# Side chains at the interface of a minibinder and dephospho-CoA kinase

The target is a bacterial dephospho-CoA kinase: MLTIGLTGGIGSGKSSVAEMFKDEGAYVIDFDYLARVVVEPDSPAWKDIVDYFGQEILSSDKTLNRSKLAEIVFSDAQSRMVLEGFTHPRIFEKSDTLLKDIKKKDPKAIIIVDIPLLFELSLKQKFDKVILVYISRDLQIERAIQRGVLTKEEIEKRLNAQINIEKKKLLSDYIINNEGSLRNTRDQVRKVTHELKKLVSIQPPRPKELPDGQRSGKINID

The starting design is a 66-residue, three-helix minibinder: MSKEQIREIGESLIDELSDDSDIREKLYKGLRSKYERLASESDSDSSEEILFRLYLFLSFLYIIFR

Structure prediction before any mutation:
Amino acid sequence: MLTIGLTGGIGSGKSSVAEMFKDEGAYVIDFDYLARVVVEPDSPAWKDIVDYFGQEILSSDKTLNRSKLAEIVFSDAQSRMVLEGFTHPRIFEKSDTLLKDIKKKDPKAIIIVDIPLLFELSLKQKFDKVILVYISRDLQIERAIQRGVLTKEEIEKRLNAQINIEKKKLLSDYIINNEGSLRNTRDQVRKVTHELKKLVSIQPPRPKELPDGQRSGKINID
Amino acid sequence: MSKEQIREIGESLIDELSDDSDIREKLYKGLRSKYERLASESDSDSSEEILFRLYLFLSFLYIIFR
């Protein structure tokens, strides 16, 4: 089993590339999904949340009332800390369980972990390989402007605060260039997937399970 | 890494999470509040530790607000 970090900057199309890897038979881990699952009704984190905040934070279907919980965590820092303490360890536990289940079913699995800001979070060393979804800085700006959500000035501020995309390219093991056609991007995904399948067949299995939350709530990937 | 750089990285995460302007505004408020608390209370934490805790906070907060 190989764990692969997938990252990309503003306007890169990282989500589209992740879907292409999934189409090639890779498993994609999404932390948005994990965070949602760990607070489903009757889960351990859900029980802790209900015990602490009271049943008034529930909707009629026993799901968390997002509006009420949002109001509490927006206005009260202690409530935010408590909620994080219930949820973050369980996100890590769920990710570890998911990886163990995949390893049982498919010992040669390729796991894509979709990580925004992978290099800024210093997470490169947590993965067997890192894939960058690359577009040039100029194209990042152009595509982000076309989305119409941010001004050019706002886009440039975000890019200037991040590690330079050309430096990320040098630090990555594989590049998916998403400047061209969708077909060209998909052909690169197929080539990289082929290379990764060769690596998982040659490399001795190593325990690349995500550690639990023993590191003060740090992400449980590795 | 500077405090302003950490804040801009957090805003970049918010921009990836949602295109809804109302949700984004709530997340920017949450970012500011969380960052100010982390910066005032955590003398020994590395920039990476602060960014990671911020990432988990924003991802969970986005799930709450959407």

The site is mostly helical and mixes nonpolar target residues, such as Phe74, Phe92 and Pro116, with charged ones, such as Asp32, Glu84 and Arg158. All structures and outcomes here are model predictions, not experimental measurements. Each candidate carries mutations in the binder and is compared with the template, the best design up to that point.

## Charged contacts and the third helix

What happens when loop residue Asp19 becomes Gln and helix 3 residue Phe57 becomes Asp? Asp19 forms a salt bridge with target Arg147, while Phe57 lies against target Arg80 and Glu84. The pair is predicted to diminish binding, and no reliable pose emerges. Gln cannot keep the salt bridge, and Asp would put a negative charge near Glu84, so either could be responsible.

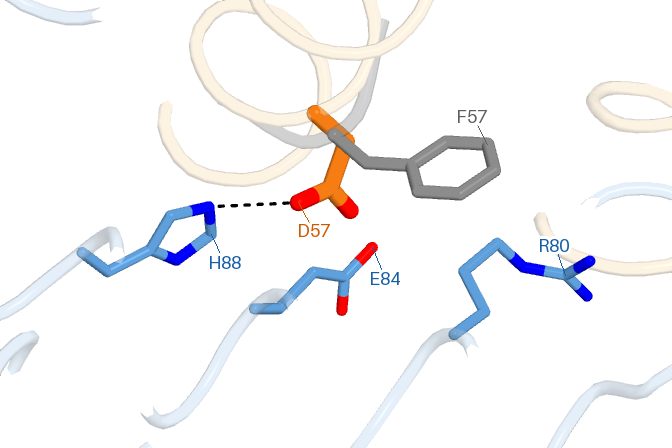
Phe57 to Asp near target Arg80, Glu84 and His88, with the old side chain gray, the new one orange and target residues blue. Throughout, dashed lines are the polar contacts of just the one model drawn; the description keeps to bonds found in a majority of the models.

How about Glu16 to Asn with Arg66 to Leu? Glu16, in helix 1, rests on target Pro116. The binder's terminal Arg66 pairs with target Asp32 and makes a backbone hydrogen bond to the target's own Arg66, despite the like charges of that residue and target Arg36. Predicted binding diminishes, and the binder's placement is uncertain. Losing the Asp32 salt bridge may outweigh any relief from repulsion.

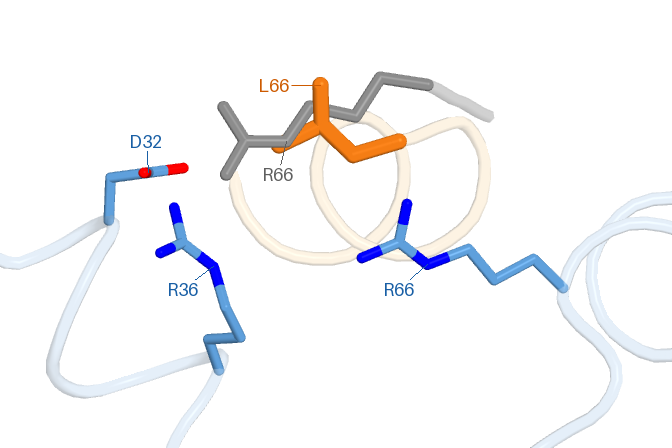
Arg66 to Leu, overlaid on the template's pose, with target Asp32, Arg36 and Arg66.

What do Glu8 to Ser and Asp19 to His do? Glu8, in helix 1, touches target Lys157 and Ala161 and pairs with Arg158, while Asp19 pairs with target Arg147. This candidate is predicted to diminish binding and has no dependable pose. Both salt bridges would go, and Ser is probably too short to replace Glu's packing.

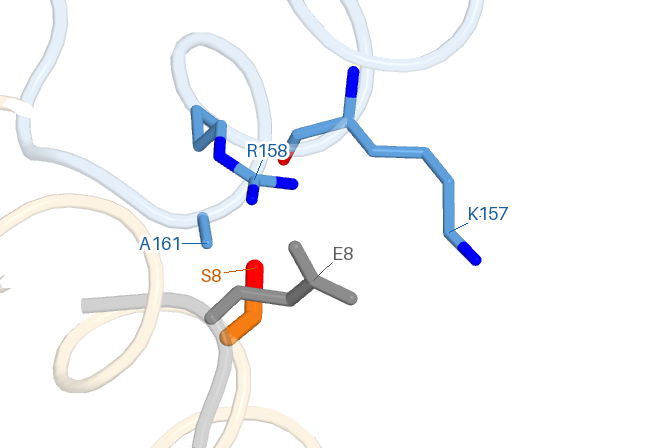
Glu8 to Ser, overlaid on the template's pose, with target Lys157, Arg158 and Ala161.

What if helix 3 takes Tyr55 to Ser and Phe57 to Lys? The old rings meet target Pro116 and the Arg80–Glu84 patch, respectively. The model predicts diminished binding and cannot settle on an arrangement. Lys could in principle pair with Glu84, but removing two aromatic rings likely costs too much nonpolar surface.

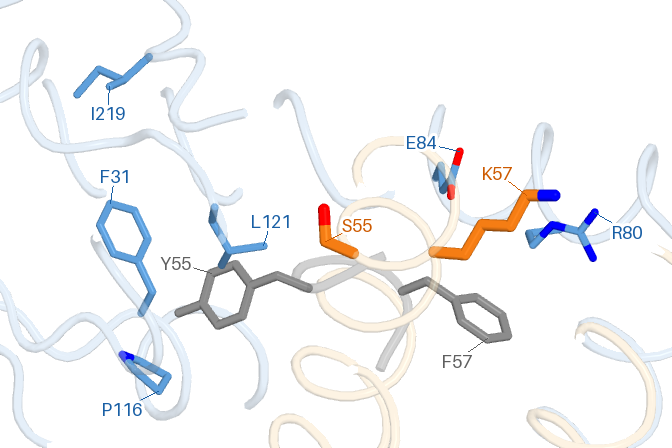
Tyr55 to Ser and Phe57 to Lys, with target Phe31, Arg80, Glu84 and Pro116.

How does Glu8 to Asp fare alongside Arg66 to Tyr? These residues form salt bridges with target Arg158 and Asp32, respectively. Binding is predicted to diminish, with no trustworthy pose to inspect. Asp keeps the charge but shortens the reach, and Tyr offers Asp32 no positive partner.

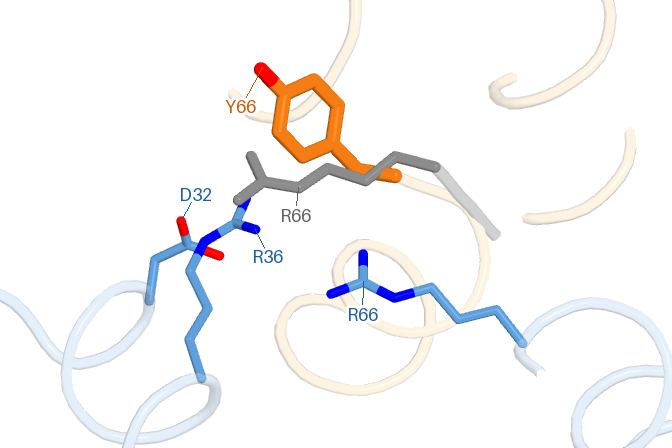
Arg66 to Tyr, with target Asp32, Arg36 and Arg66.

## Packing along the second and third helices

What comes of Arg37 to Tyr and Ser59 to Thr? Arg37, in helix 2, leans on target Ala77, and Ser59, in helix 3, has no stable partner. Together they are predicted to boost binding, and this candidate becomes the template. Tyr37 makes no lasting contact here, but Thr59 meets target Phe31 and Asp32. Its extra methyl group may fill a small gap, though neither mutation is tested alone.

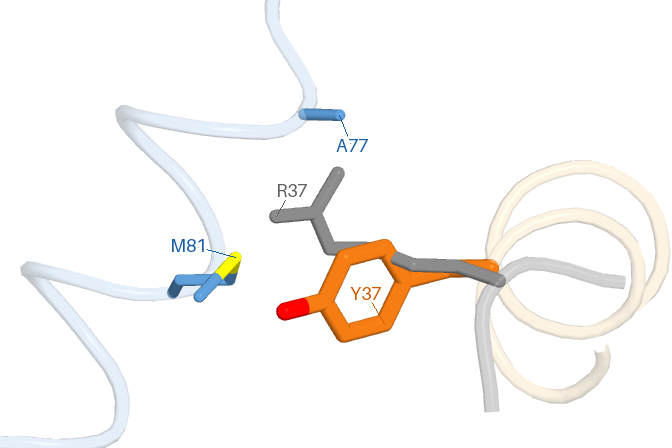
Arg37 to Tyr, with target Ala77 and Met81.

What about Ile63 to Val and Ile64 to Met, at the end of helix 3? Ile63 sits against target Asp32, Ala35 and Arg36, and Ile64 against target Leu69. The prediction is a boost in binding, so both are carried forward. Val keeps the same neighbors with less bulk. Met adds target Leu64 and a backbone hydrogen bond to target Arg66, perhaps because an unbranched chain reaches farther.

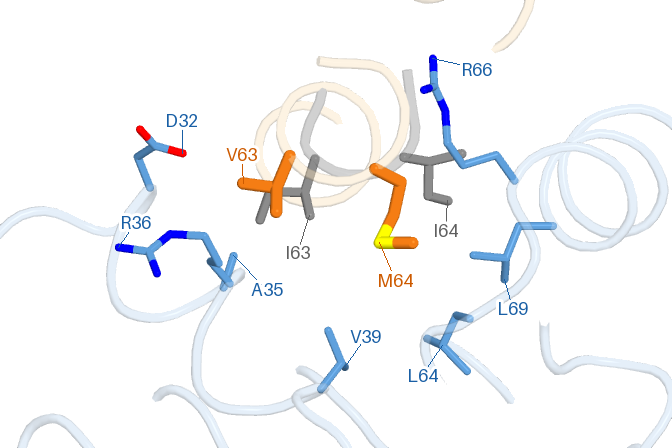
Ile63 to Val and Ile64 to Met, with target Asp32, Ala35, Arg36, Leu64 and Leu69.

What follows from combining Glu8 to Gln, Glu48 to Ala, Glu49 to Gln and Phe60 to Leu? In this template, Glu8 touches only target Ala161. In helix 3, Glu48 touches target Ser122, Glu49 has no regular partner, and Phe60 meets target Val39, Leu83 and Thr87.

The set is predicted to boost binding and becomes the template. Gln8 adds target Lys157, Ala48 and Gln49 only graze the target, and Leu60 retains Leu83 and Thr87. Elsewhere, Glu16 gains a salt bridge with target Lys14. Shedding acids that lacked salt bridges may help, but the credit cannot be divided.

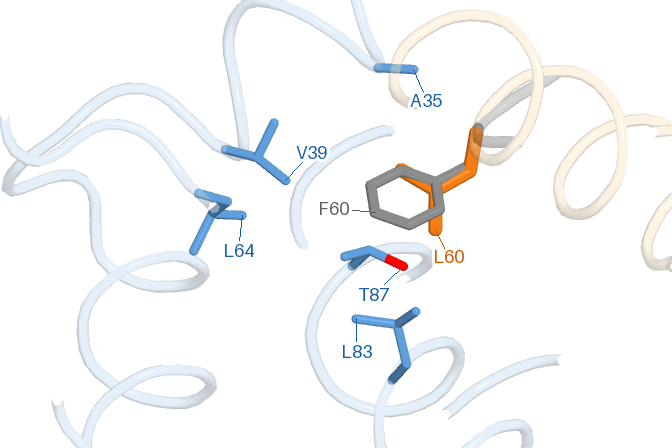
Phe60 to Leu, with target Val39, Leu83 and Thr87.

Where do Lys34 to Val and Phe57 to Met lead? Lys34, in helix 2, pairs with target Glu84, and Phe57 covers target Val73, Arg80 and Glu84. Predicted binding is essentially unchanged, and the template stays. Val34 finds target Phe74, Met57 keeps only Glu84, and the binder's Arg53 takes over the salt bridge. Gains and losses may cancel, and position 57 seems to tolerate another sizable nonpolar residue.

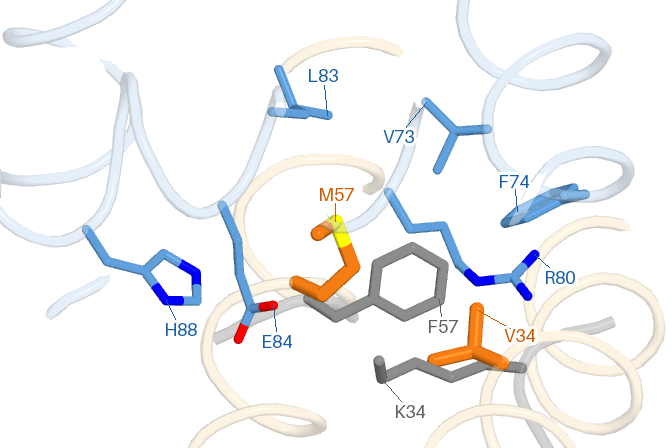
Lys34 to Val and Phe57 to Met, with target Val73, Phe74, Arg80 and Glu84.

What is the effect of Leu51 to Glu with Tyr55 to Phe? In helix 3, Leu51 contacts target Leu121, and Tyr55 contacts target Phe31 and Pro116. They are predicted to diminish binding sharply, leaving no credible pose. A charge against Leu121 is a plausible cause, although the lost Tyr hydroxyl may also matter.

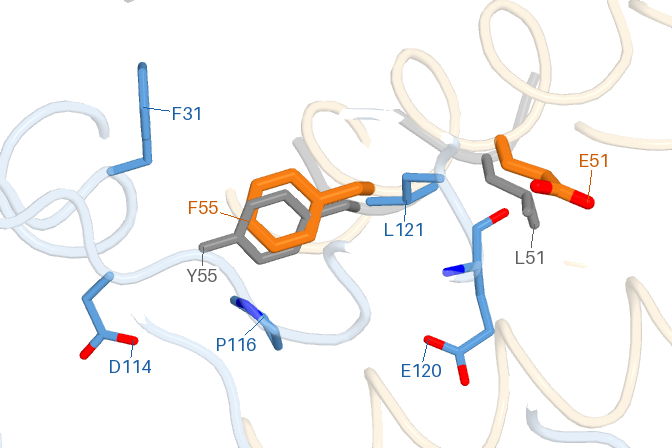
Leu51 to Glu and Tyr55 to Phe, with target Phe31, Asp114, Pro116, Glu120 and Leu121.

And Ala48 to Val with Phe52 to Met? Ala48 brushes target Leu121 and Ser122, while Phe52 nestles in helix 3's nonpolar contact with target Phe31, Phe92, Leu121, Leu123 and Ile221. Binding is predicted to stay about level, so neither is kept. Met52 loses Phe31 and Leu123, but Val48 now presses on Leu121, which may compensate.

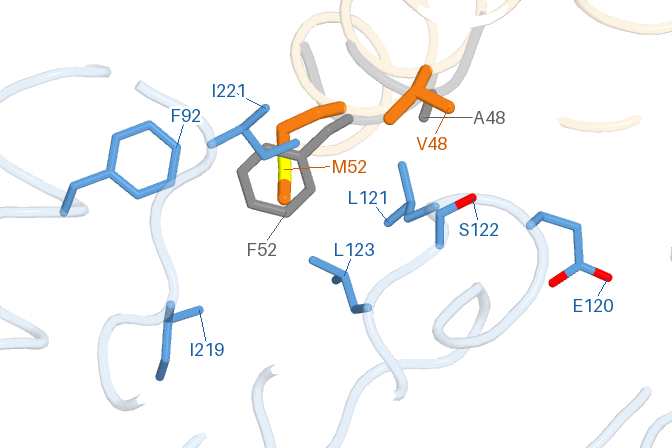
Ala48 to Val and Phe52 to Met, with target Phe92, Leu121, Ser122, Leu123 and Ile221.

How do Gly30 to Leu and Arg53 to Glu turn out? Gly30, in helix 2, scarcely reaches target Phe74, and Arg53, in helix 3, skims target His88. This pair is predicted to boost binding and joins the template. Leu30 lies against Phe74 and target Arg80, while Glu53 holds no steady contact. Leu plausibly covers exposed nonpolar surface and favors a helix more than Gly does, though its share is not isolated.

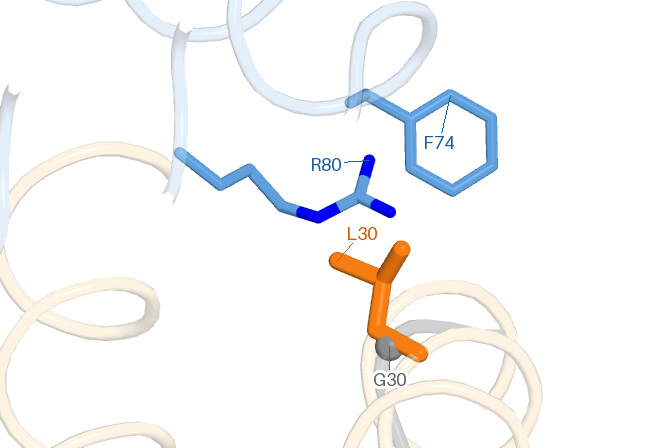
Gly30 to Leu, with the old binder overlaid on the new pose, beside target Phe74 and Arg80.

## The first helix and the length of the third

What results from Glu11 to Asp, Leu13 to His, Gln49 to Asn and Tyr62 to Leu? In helix 1, Glu11 pairs with target Arg158 and Leu13 covers target Pro116 and Leu117. In helix 3, Gln49 touches target Lys218 and Tyr62 just reaches target Asp32. Predicted binding diminishes greatly, and no pose can be trusted. Polar His on a nonpolar patch and a shorter acid facing Arg158 are both suspects.

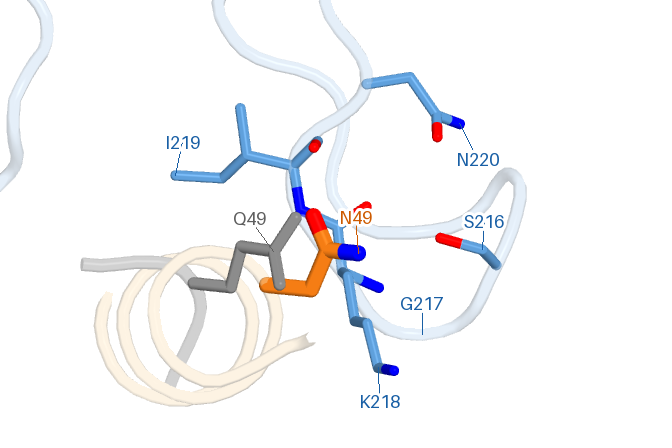
Gln49 to Asn, overlaid on the template's pose, with target Gly217, Lys218 and Ile219.

What does Phe52 to Met do when joined by Phe65 to Asp? Phe52 now contacts target Phe31, Phe92, Leu123, Gly213 and Ile219. Phe65, at the end of helix 3, rests on target Ala70 and Phe74. The combination is predicted to diminish binding steeply. Met52 touches only Phe31 and target Leu121, and Asp65 abandons its patch to graze target Arg66 and Ser67. Since Met52 was tolerated earlier, Asp65 is the likelier cause, although the template and accompanying mutation differ.

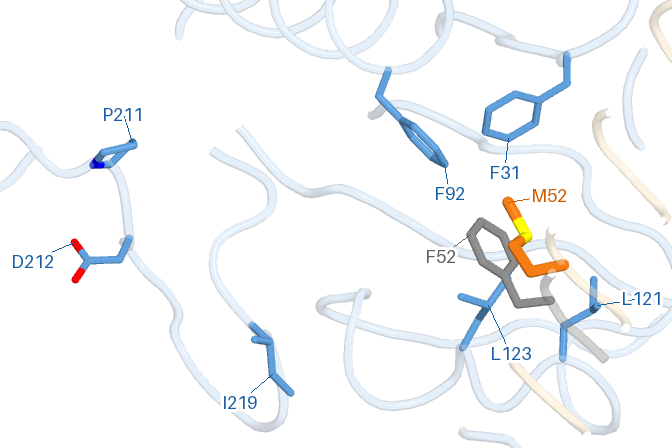
Phe52 to Met, with target Phe31, Phe92, Leu121, Leu123 and Ile219.

What if Leu56 becomes Ala and Val63 returns to Ile? Leu56, midway along helix 3, contacts target Phe31, His88 and Phe92, and Val63 contacts target Asp32 and Arg36. Binding is predicted to diminish substantially. The binder shifts, with Ala56 keeping only His88 and Ile63 moving to target Ala35, Val39 and Thr87. Shrinking Leu56 probably removes a hydrophobic anchor, and Ile's bulk may add to the displacement.

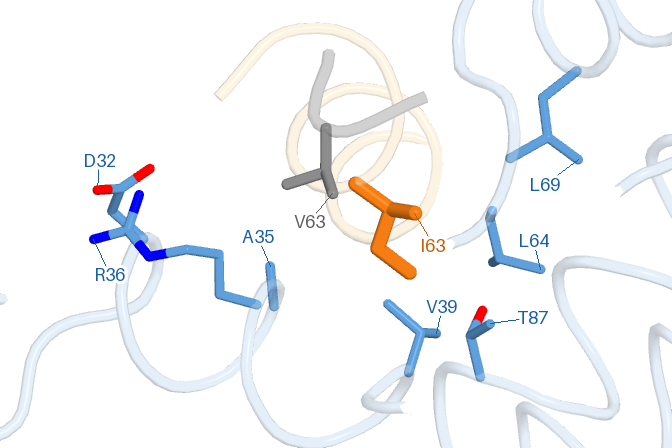
Val63 to Ile, with target Asp32, Ala35, Arg36, Val39 and Thr87.

How does the binder take Gln8 to Val, Arg24 to Phe, Gln49 to Phe and Glu53 to Asn? Gln8 touches target Lys157 and Ala161 and hydrogen-bonds to Arg158. Arg24, in helix 2, meets target Val149, Gln49 meets target Lys218, and Glu53 has no fixed partner. These mutations are predicted to diminish binding severely, and the pose becomes indeterminate. Val cannot make Gln8's side-chain hydrogen bonds, but no contacts are available to single out a cause.

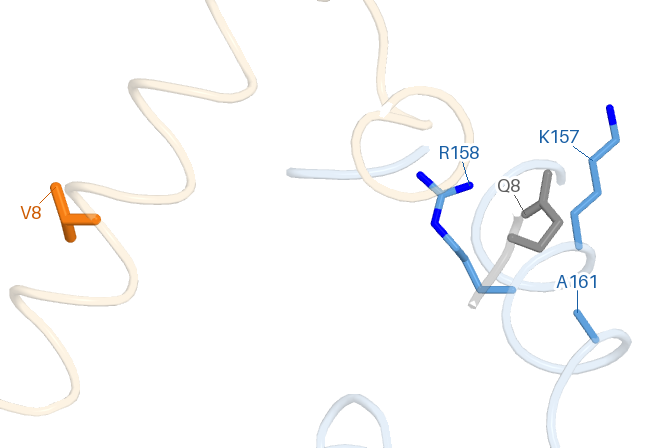
Gln8 to Val, overlaid on the template's pose, with target Lys157, Arg158 and Ala161.

What about Glu53 to Asn with Arg66 to Lys? Glu53 lacks a consistent partner, while the binder's Arg66 pairs with target Asp32, leans on Arg36 and makes a backbone hydrogen bond to target Arg66. The model expects diminished binding. Asn53 brushes target Glu84 and His88, and Lys66 loses all those attractions while staying near positive Arg36. With the Leu and Tyr candidates, this suggests that Arg's shape matters as well as its charge.

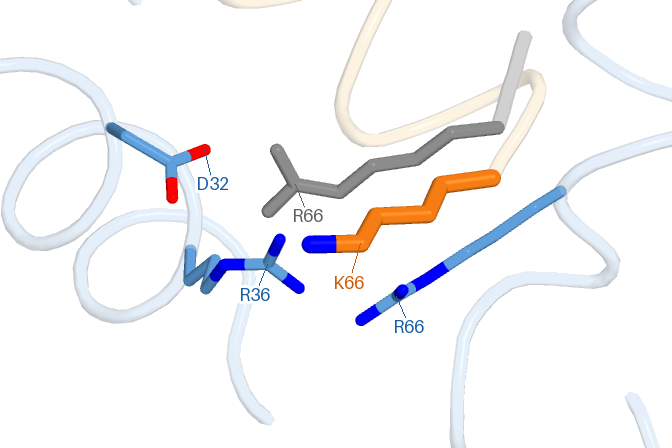
Arg66 to Lys, with target Asp32, Arg36 and Arg66.

How do Val63 to Ile and Met64 to Tyr compare with the template? Val63 meets target Asp32 and Arg36, and Met64 lies among target Val39, Leu64 and Leu69. They are predicted to diminish binding. Ile63 trades Asp32 for target Ala35, while Tyr64 keeps Leu69 and adds target Leu83 but loses its other partners. A rigid ring and a larger neighbor may fit this corner less well.

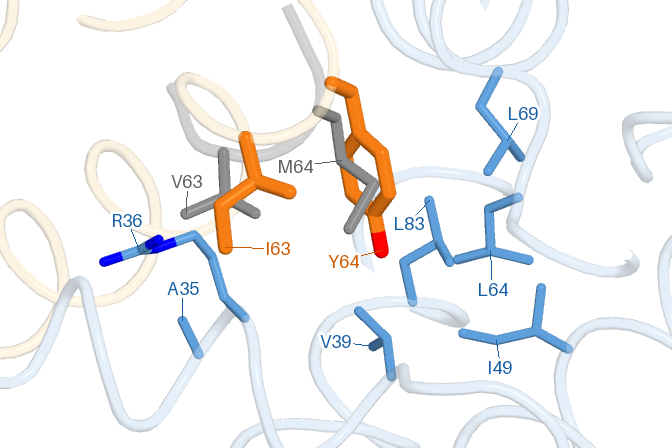
Val63 to Ile and Met64 to Tyr, with target Ala35, Arg36, Val39, Leu64, Leu69 and Leu83.

## The whole interface

The best design overall is the template formed by adding Gly30 to Leu and Arg53 to Glu: MSKEQIRQIGESLIDELSDDSDIREKLYKLLRSKYEYLASESDSDSSAQILFELYLFLTLLYVMFR

It also carries Gln8, Tyr37, Ala48, Gln49, Thr59, Leu60, Val63 and Met64. It is predicted to bind far better than the starting design, with a confidently modelled interface.

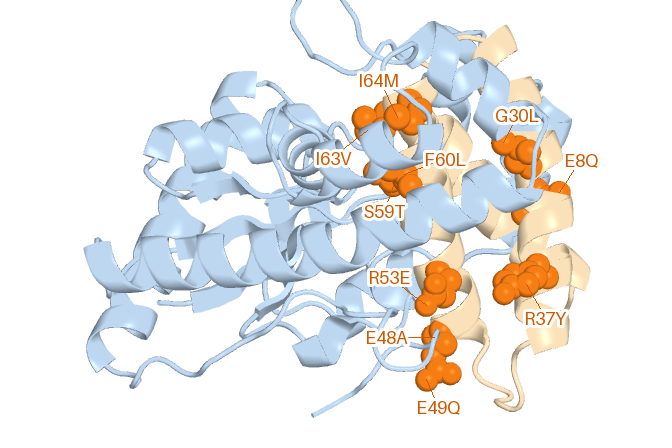
The final complex, with the target pale blue, the binder pale orange and side chains that differ from the start as orange spheres.

What does this target want from a binder? Because mutations come in groups, single-position preferences are inferences. The predictions favor a largely nonpolar face on helix 3, with Phe52, Tyr55 and Leu56 against target Phe31, Phe92 and Pro116. They favor Phe or Met at 57, Thr at 59, Leu at 60, compact Val at 63 and flexible Met at 64. Target Phe74 suits hydrophobic cover from Leu30 and Phe65, as target Pro116 and Leu117 do from Leu13.

At the polar edges, the predictions favor long side chains: Gln8 and Glu11 toward target Arg158, and the binder's Arg66 toward target Asp32. They disfavor charges at binder positions 51, 57 and 65, shortening at 8, 55 and 56, extra bulk at 63 and 64, and replacement of the terminal Arg, even by Lys.